# Mutating an antibody Fv against an Acetobacter helix-turn-helix protein

A histidine in a loop, with arginines close by on either side in the sequence, marked this site on an HTH cro/C1-type domain-containing protein from Acetobacter. Nobody measured binding here: every structure and outcome came from computational prediction.

Target, possibly one domain of the protein: MTPDDIKTARQKAGLTQQESADMMRVHLRTWQKWEYGKREMSLGLLEMFLILSREPNVSNDHAADLERETE

Starting Fv: VH: QVQLPESGPRLVKPSETLSLTCSVSGESISSDDNFWTWIRQHPGKGLEWIGNIHEDGNADYSPSLKTRLTISIDTSKNQFYLRLNSATAADTAVYYCARLYDLSRTGYIDYNYIDVWGQGTTVTVSS VL: DIVMTQSPLSLPVTPGEPASISCRSSQSLLLRDDINYLDWYLQKPGQSPQLLIYLVSKRFSGVPDRFSGSGSGTYFTLKISRVEAEDVGVYYCMQTRSLPLTFGQGTKVEIK

Predicted complex (target, then binder):
């Protein structure tokens, strides 16, 4: 996946970079490095973002459980 | 050593545009992936973050100021700028430019801190 | 917005005494990378602010070892083991976890 794919996913979700970083519980600078192509975002992290952005009732507890499974 | 002098008019009339320049000396504004920052301090009050700009022109703005605020950068002049439209007396403050340093250059920790501040310039918005 | 609340707001000290300043955040400053995004700044009279502590507890270059920071999550502390006359000024905590970046109200340390 490309930086453009990440930007497109965020924009389709209607989220700012800060809101996207908050949803993933990562720092804004980490999200920006993914979106600007300075760091590769794993498919697992992008999939988690897509799940969280489409299901706004999926809480931080659910995101935390998903995160532990991908570690 | 890096210095960040601020310059611009010290007196601005209400409804006019507050414009400031930060001139970066001692390093290239575009060398280290830093953010360049405006912060202000109202008389007798604490510090308020205004916004950041990266060397590529991407800017982040305080939500309370965003509708009136433009931060821009000119890497060929080694300068970045603050433009705040429709000034009111509430914009009277000392304005600082600052470097928000990217610590990730020394590792892969995504952390920024403000390690260099300008001397500050007082802008008064008054008739 | 993450609100940063400092206590006390005014701290008169006798030189040689310890001082302690607390900072609370309205949200946890801890993210998945196990980093708390909290800095401390000092603004001496008539001067611009200067960085003292970053990453909660790391002293910036040139900062004396009498300054120390600690804490996690929503509660953080700056300690000065023995206050010196040059330490007077206003101390600010600042969070860099999320935009907008926000400062505490400041703690004025002065010699009594």
């Amino acid at each position: 996946m490309t930086p453009d794919d990440i930007k497109t996913a965020r924009q389709k979700a209607g989220l700012t970079q800060q809101e996207s970083a908050d949803m993933m519980r990562v720092h804004l600078r980490t999200w920006q490095k993914w979106e600007y192509g300075k760091r590769e975002m794993s498919l697992g992290l992008l999939e988690m973002f897509l799940i969280l952005s489409r299901e706004p009732n999926v809480s931080n507890d659910h995101a935390a459980d998903l995160e532990r499974e991908t570690e | 050593q890096v210095q960040l002098p601020e310059s611009g008019p010290r007196l601005v009339k209400p409804s006019e545009t507050l414009s400031l320049t930060c001139s970066v000396s001692g390093e290239s504004i575009s060398s280290d992936d830093n953010f360049w920052t405006w912060i202000r301090q109202h008389p007798g009050k604490g510090l308020e973050w205004i916004g950041n700009i990266h060397e590529d022109g991407n800017a982040d703005y305080s939500p309370s100021l965003k509708t009136r605020l433009t931060i821009s950068i000119d890497t060929s002049k080694n300068q970045f700028y603050l433009r705040l439209n429709s000034a009111t007396a509430a914009d009277t403050a000392v304005y600082y430019c600052a470097r928000l340093y990217d610590l990730s250059r020394t590792g892969y920790i995504d952390y920024n801190y403000i390690d260099v501040w300008g001397q500050g310039t007082t802008v008064t918005v008054s008739s | 917005d993450i609100v940063m609340t400092q206590s006390p707001l005014s701290l008169p000290v006798t030189p040689g005494e310890p001082a302690s300043i607390s900072c609370r955040s309205s949200q946890s400053l801890l993210l998945r990378d196990d980093i708390n995004y909290l800095d401390w700044y000092l603004q001496k009279p008539g001067q611009s602010p200067q960085l003292l502590i970053y990453l909660v507890s790391k002293r910036f270059s040139g900062v004396p070892d009498r300054f120390s920071g600690s804490g996690s999550g929503t509660y953080f502390t700056l300690k000065i083991s023995r206050v010196e006359a040059e330490d007077v000024g206003v101390y600010y905590c600042m969070q860099t976890r999320s935009l907008p970046l926000t400062f505490g109200q400041g703690t004025k340390v002065e010699i009594k």

Antibody residues carry HC (heavy chain) or LC (light chain), numbered sequentially along each chain; unprefixed residues belong to the target. Each round mutated the baseline, the best design up to that point, and was compared with it.

At the start, the LC covered the loop containing Arg25, Val26 and His27, while HC aspartates paired with Arg29, Lys33, Lys38 and Arg39.

## Round 1: HC Y108F and LC Y37A

HC Tyr108 in CDR-H3 grazed Arg39, and LC Tyr37 in CDR-L1 packed against His27. The pair reduced predicted binding, and the complex could not be modelled reliably. Alanine leaves little to support an imidazole ring, a plausible cause, though the HC mutation may have contributed.

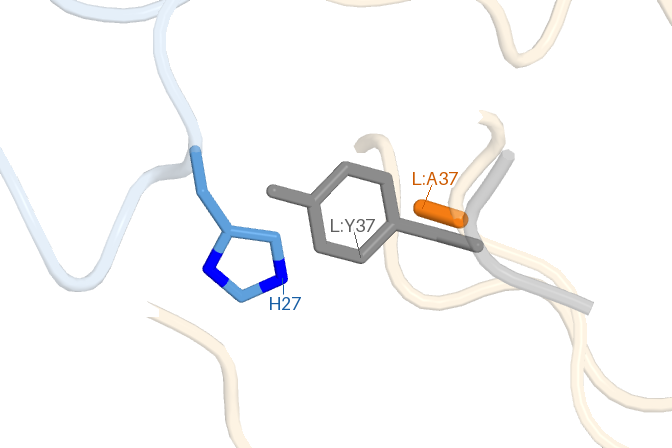
LC Y37A beside target His27, with the old side chain gray, the new one orange and the target blue. Each close-up shows one of several predicted models, with close polar atoms joined by dashes; the description keeps to bonds found in a majority of the models.

## Round 2: HC F35K and HC D110Y

HC Phe35 in CDR-H1 lay against Arg29. HC Asp110 in CDR-H3 hydrogen-bonded to Thr30 and formed salt bridges with Lys33 and Arg39. Predicted binding was sharply reduced, with no dependable pose. Adding a positive charge while removing a negative one probably suited this basic patch poorly.

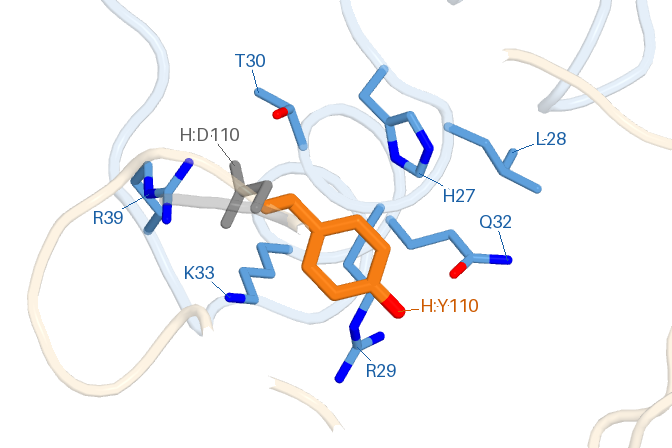
HC D110Y laid onto the earlier pose, near target Arg29, Thr30, Lys33 and Arg39.

## Round 3: HC N112T

HC Asn112 in CDR-H3 only brushed His27 and Arg29. Threonine left predicted binding essentially unchanged. It packed against Arg29, so a similarly small, neutral residue apparently fitted without adding much. The baseline kept asparagine.

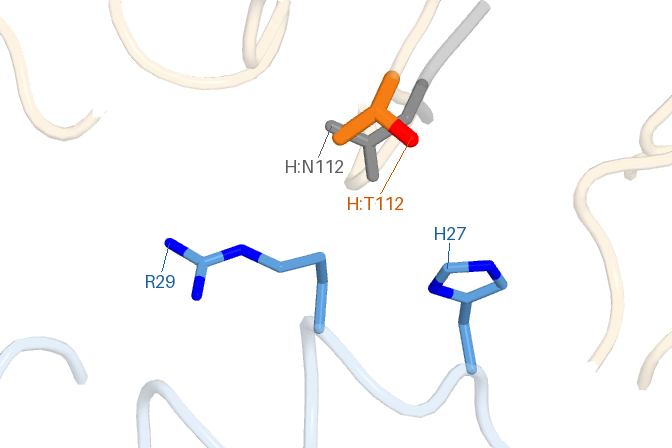
HC N112T with target His27 and Arg29.

## Round 4: LC Y37S and LC S98L

LC Tyr37 rested on His27, and LC Ser98 in CDR-L3 hydrogen-bonded to Asp22. Together the mutations reduced predicted binding, and the pose became uncertain. Serine cannot replace a ring's packing surface, and leucine's side chain cannot donate a hydrogen bond; either loss could have mattered.

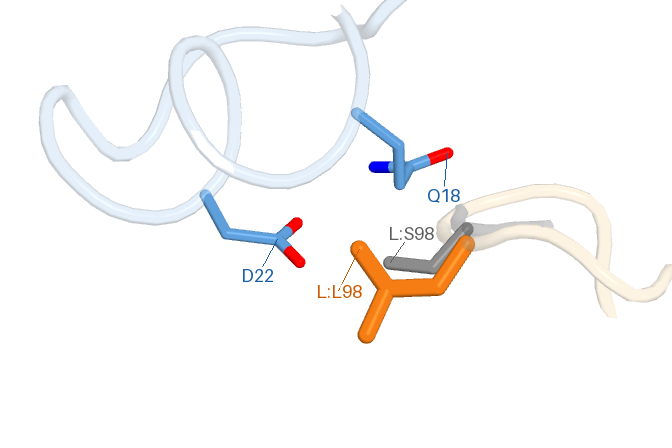
LC S98L laid onto the earlier pose, beside target Gln18 and Asp22.

## Round 5: HC Y108E

HC Tyr108 had only a glancing contact with Arg39. Predicted binding stayed about the same with glutamate, which found no stable partner. The position seemed too peripheral for an extra negative charge to help, and tyrosine stayed.

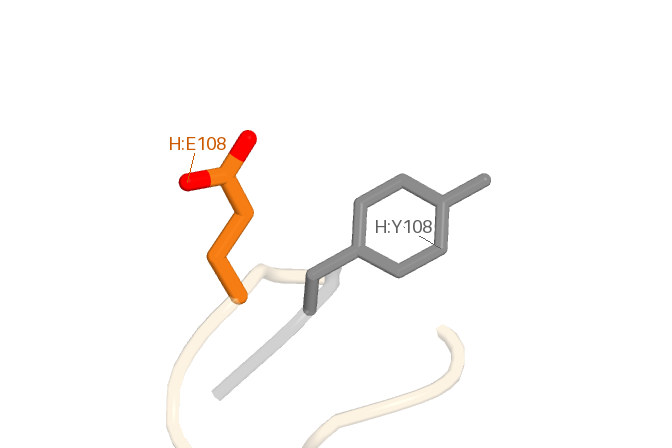
HC Y108E, with no target residue close enough to draw.

## Round 6: HC D56N and LC L31F

HC Asp56 in CDR-H2 had no lasting target contact, while LC Leu31 in CDR-L1 packed against Arg25, Val26 and His27. Predicted binding improved, and both mutations entered the baseline.

HC Asn56 now packed on Tyr36, and LC Phe31 covered the same residues as leucine had. HC Asp33 traded its Lys38 salt bridge for one with Lys33, which HC Asp110 lost. A neutral amide may sit more comfortably against an aromatic ring than a carboxylate does, but this round could not separate the mutations.

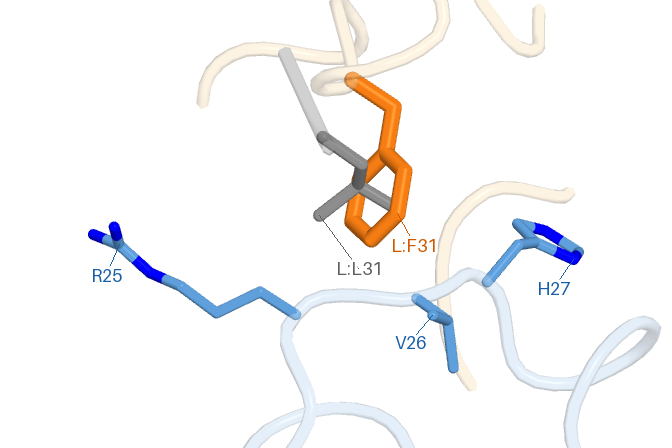
LC L31F against target Arg25, Val26 and His27.

## Round 7: LC Y37T and LC R97Q

LC Tyr37 packed on His27, to which LC Arg97 in CDR-L3 made a backbone hydrogen bond. The result was reduced predicted binding. Both replacements barely reached His27, and LC Phe31 and LC Arg32 stopped packing on Arg25, suggesting a looser hold on the whole loop.

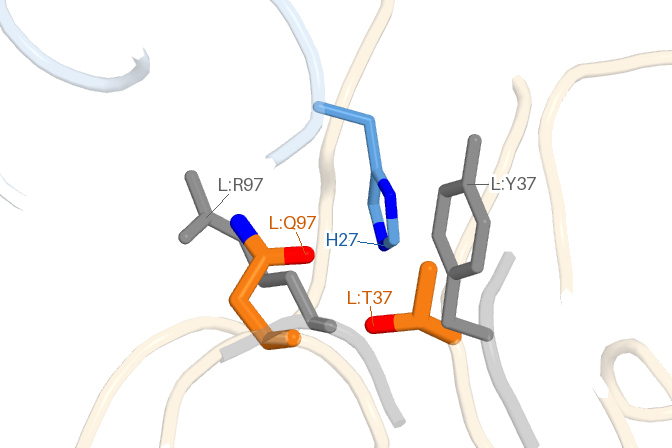
LC R97Q and LC Y37T around target His27.

## Round 8: HC N56Y and LC F31Y

HC Asn56 lay on Tyr36, and LC Phe31 spanned Arg25 through His27. With tyrosine at both, predicted binding fell. HC Tyr56 packed on Lys38 instead, while LC Tyr31 hydrogen-bonded to Asp22 and the Val26 backbone. Those bonds may not have made up for losses that included the salt bridge from HC Asp102 to Arg29.

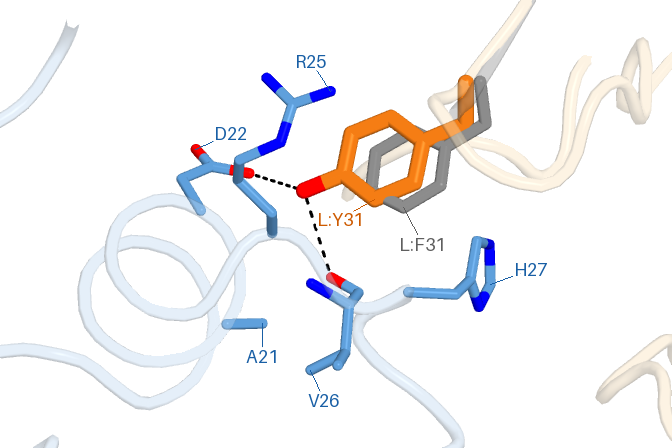
LC F31Y near target Asp22, Val26 and His27, with the old binder laid onto the new pose.

## Round 9: LC F31L

This mutation returned LC Phe31, still against Arg25, Val26 and His27, to leucine. It improved predicted binding and was carried forward. Leucine's packing narrowed to His27, and HC Asn112 settled against Arg29. The smaller side chain perhaps let the Fv seat better.

The baseline now differed from the start only by HC D56N, which isolated that mutation as helpful.

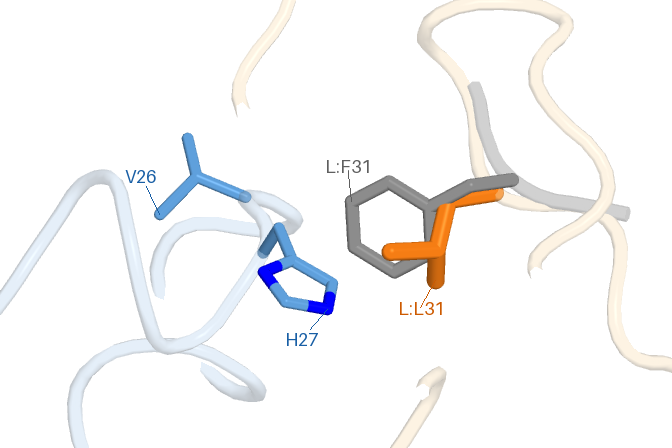
LC F31L beside target Val26 and His27, with the old binder laid onto the new pose.

## Round 10: HC N112S and LC Y37M

HC Asn112 packed on Arg29 and LC Tyr37 on His27. A large reduction in predicted binding followed. HC Ser112 hardly reached Arg29, whereas LC Met37 still contacted His27. Serine may have been too short, or flexible methionine a poor substitute for a flat ring.

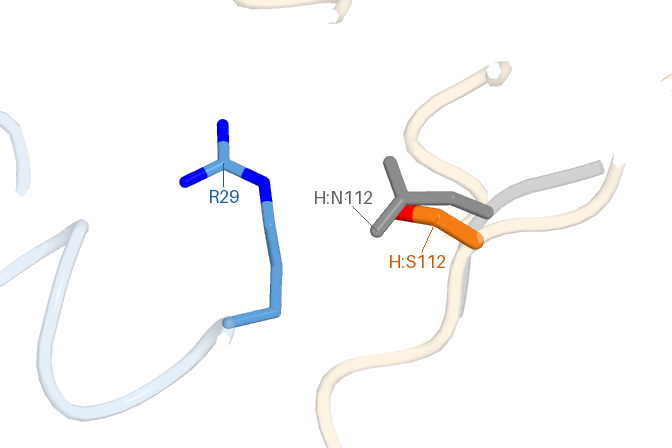
HC N112S next to target Arg29.

## Round 11: HC T106S and LC Y37F

HC Thr106 in CDR-H3 had no steady partner; LC Tyr37 still lay against His27. Predicted binding was improved, making this the new baseline. LC Phe37 kept the His27 packing, LC Leu31 regained Val26, and LC Arg97 formed a salt bridge with Asp22. HC Ser106 made no stable contact. The ring evidently managed without its hydroxyl, although neither mutation could be credited alone.

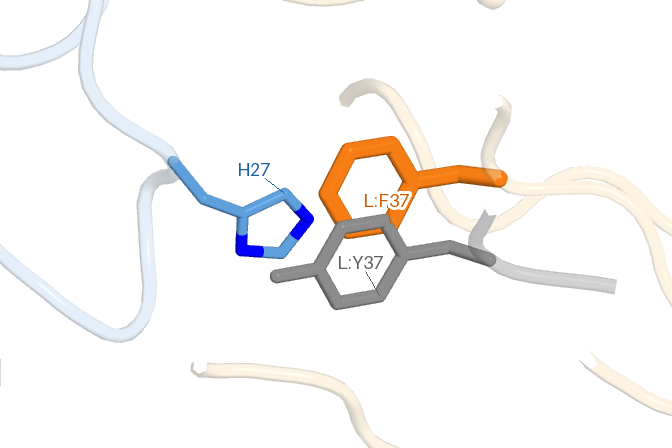
LC Y37F against target His27.

## Round 12: HC N112R

HC Asn112 sat against Arg29. Arginine there greatly reduced predicted binding and left no trustworthy pose. Crowding and charge repulsion from Arg29 were the likely reasons, consistent with small, neutral threonine having been tolerated.

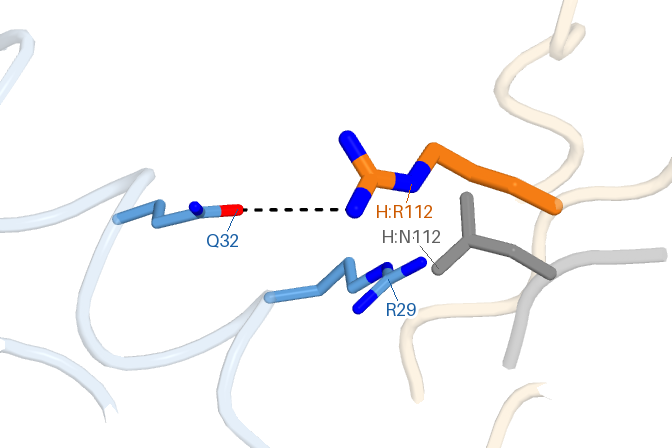
HC N112R near target Arg29 and Gln32.

## Round 13: HC Y113F and LC T96G

HC Tyr113 in CDR-H3 had no persistent target contact, and LC Thr96 in CDR-L3 made a backbone hydrogen bond to His27. Predicted binding declined. Yet LC Gly96 kept that bond, HC Phe113 stayed off the target, and HC Tyr111 gained packing on His27. The contacts did not explain the drop.

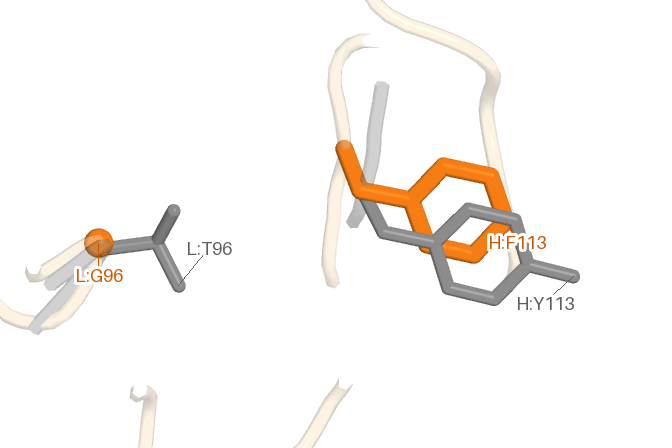
LC T96G and HC Y113F, with no target residue close enough to draw.

## Round 14: LC S98F

By now LC Ser98 only skimmed Gln18. Changing it to phenylalanine reduced predicted binding. The ring barely met Gln18 and Asp22, and neighbouring LC Arg97 lost its Asp22 salt bridge. Hydrophobic bulk probably disturbed this polar corner, which would also fit the leucine in round 4.

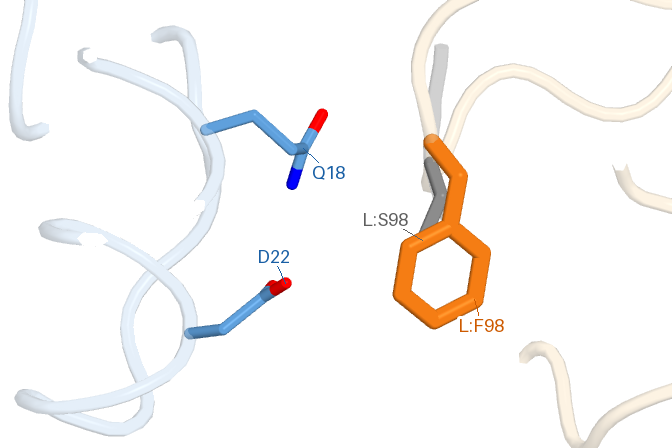
LC S98F beside target Gln18 and Asp22.

## Round 15: HC E55D and HC S104E

HC Glu55 in CDR-H2 formed a salt bridge with Lys38, and HC Ser104 in CDR-H3 hydrogen-bonded to Lys33. This combination improved predicted binding, and both mutations were kept.

HC Asp55 held the Lys38 bridge, while HC Glu104 had no steady contact. HC Asp33 also gained a bridge to Lys38, and HC Asp110 added a backbone hydrogen bond to Thr30. The shorter acid may have allowed a closer fit, or the added negative charge may have complemented the basic surface.

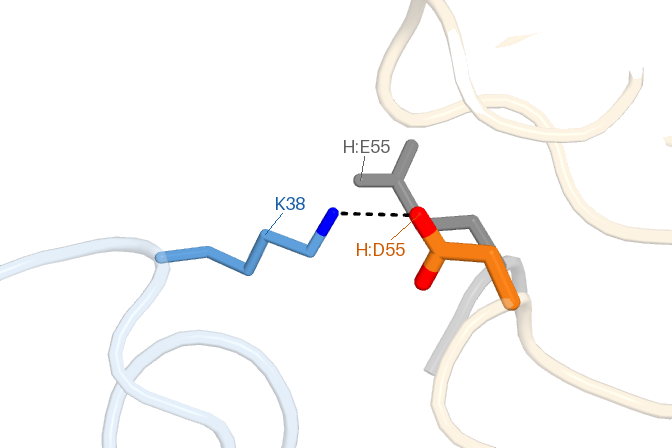
HC E55D with target Lys38.

## Round 16: HC A59P and LC F37Y

HC Ala59 in CDR-H2 had no regular target contact, and LC Phe37 packed on His27. Predicted binding dropped steeply. LC Tyr37 still met His27, but the pose shifted and HC Asp33 lost its bridges to Lys33 and Lys38. Since tyrosine had served in earlier baselines, proline distorting CDR-H2 was a reasonable, untested suspect.

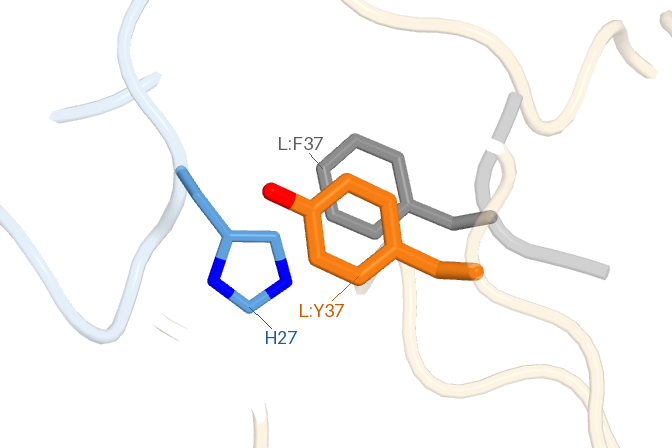
LC F37Y beside target His27.

## Round 17: HC D32K and HC D33A

In CDR-H1, HC Asp32 grazed Lys38, while HC Asp33 bridged to Lys33 and Lys38 and made a backbone hydrogen bond to Arg29. Predicted binding was about unchanged, so the baseline stood. Neither replacement kept a steady contact, though HC His54 gained a hydrogen bond to Arg29. Other acids serving the same lysines may have cushioned the loss.

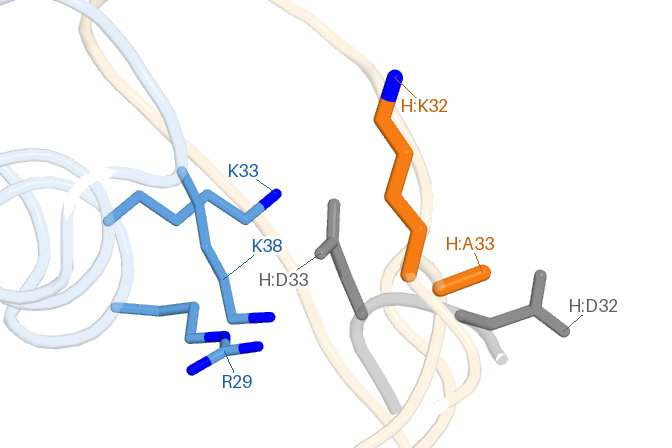
HC D33A and HC D32K near target Arg29, Lys33 and Lys38.

## Round 18: HC H54Q and HC N56Y

HC His54 in CDR-H2 hydrogen-bonded to Gln32 and, like HC Asn56, packed on Tyr36. Predicted binding was heavily reduced. HC Gln54 barely reached Tyr36, and HC Tyr56 again turned to Lys38, this time hydrogen-bonding to it. HC Asp55 lost its Lys38 bridge. Giving up the fit around Gln32 and Tyr36 probably cost more than the new contacts returned.

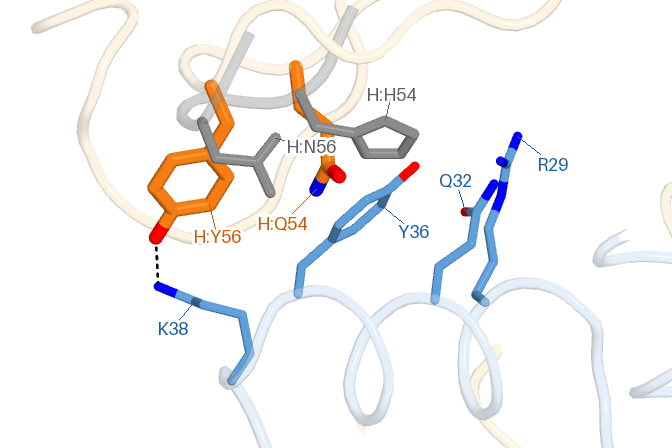
HC H54Q and HC N56Y among target Arg29, Gln32, Tyr36 and Lys38.

## The resulting design

The best design was the round 15 baseline, carrying HC E55D, D56N, S104E and T106S with LC Y37F. Its predicted binding was greatly improved over the start, and its interface was modelled with confidence.

Final Fv: VH: QVQLPESGPRLVKPSETLSLTCSVSGESISSDDNFWTWIRQHPGKGLEWIGNIHDNGNADYSPSLKTRLTISIDTSKNQFYLRLNSATAADTAVYYCARLYDLERSGYIDYNYIDVWGQGTTVTVSS VL: DIVMTQSPLSLPVTPGEPASISCRSSQSLLLRDDINFLDWYLQKPGQSPQLLIYLVSKRFSGVPDRFSGSGSGTYFTLKISRVEAEDVGVYYCMQTRSLPLTFGQGTKVEIK

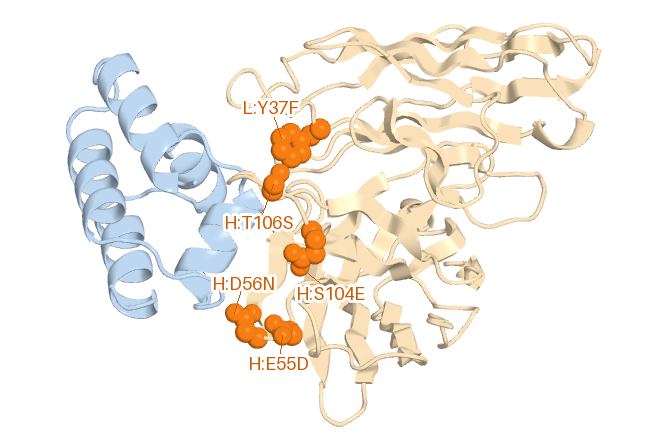
The whole final complex, target pale blue and binder pale orange, with side chains that differ from the start as orange spheres.

## What this target wants from a binder

Around His27, the predictions favored an aromatic ring at LC position 37 and leucine over phenylalanine at LC position 31. Every variant without that ring fared worse, though each carried a second mutation. Nearby, they favored small, polar LC Ser98, with LC Arg97 paired to Asp22.

On the basic face, the preferred design placed HC Asp110 at Thr30, Lys33 and Arg39, HC Asp102 at Lys33, and HC Asp55 at Lys38. HC Asp33 appeared dispensable despite its salt bridges. Arg29 was best met by HC Phe35 and a compact, neutral asparagine or threonine at HC position 112. Tyr36 suited HC His54 and HC Asn56, the latter a gain on its own.

The predictions argued against positive charge beside Arg29 and hydrophobic bulk at LC position 98. With less certainty, because those mutations came in pairs, they also disfavored removing HC Asp110, tyrosine at HC position 56 and proline at HC position 59.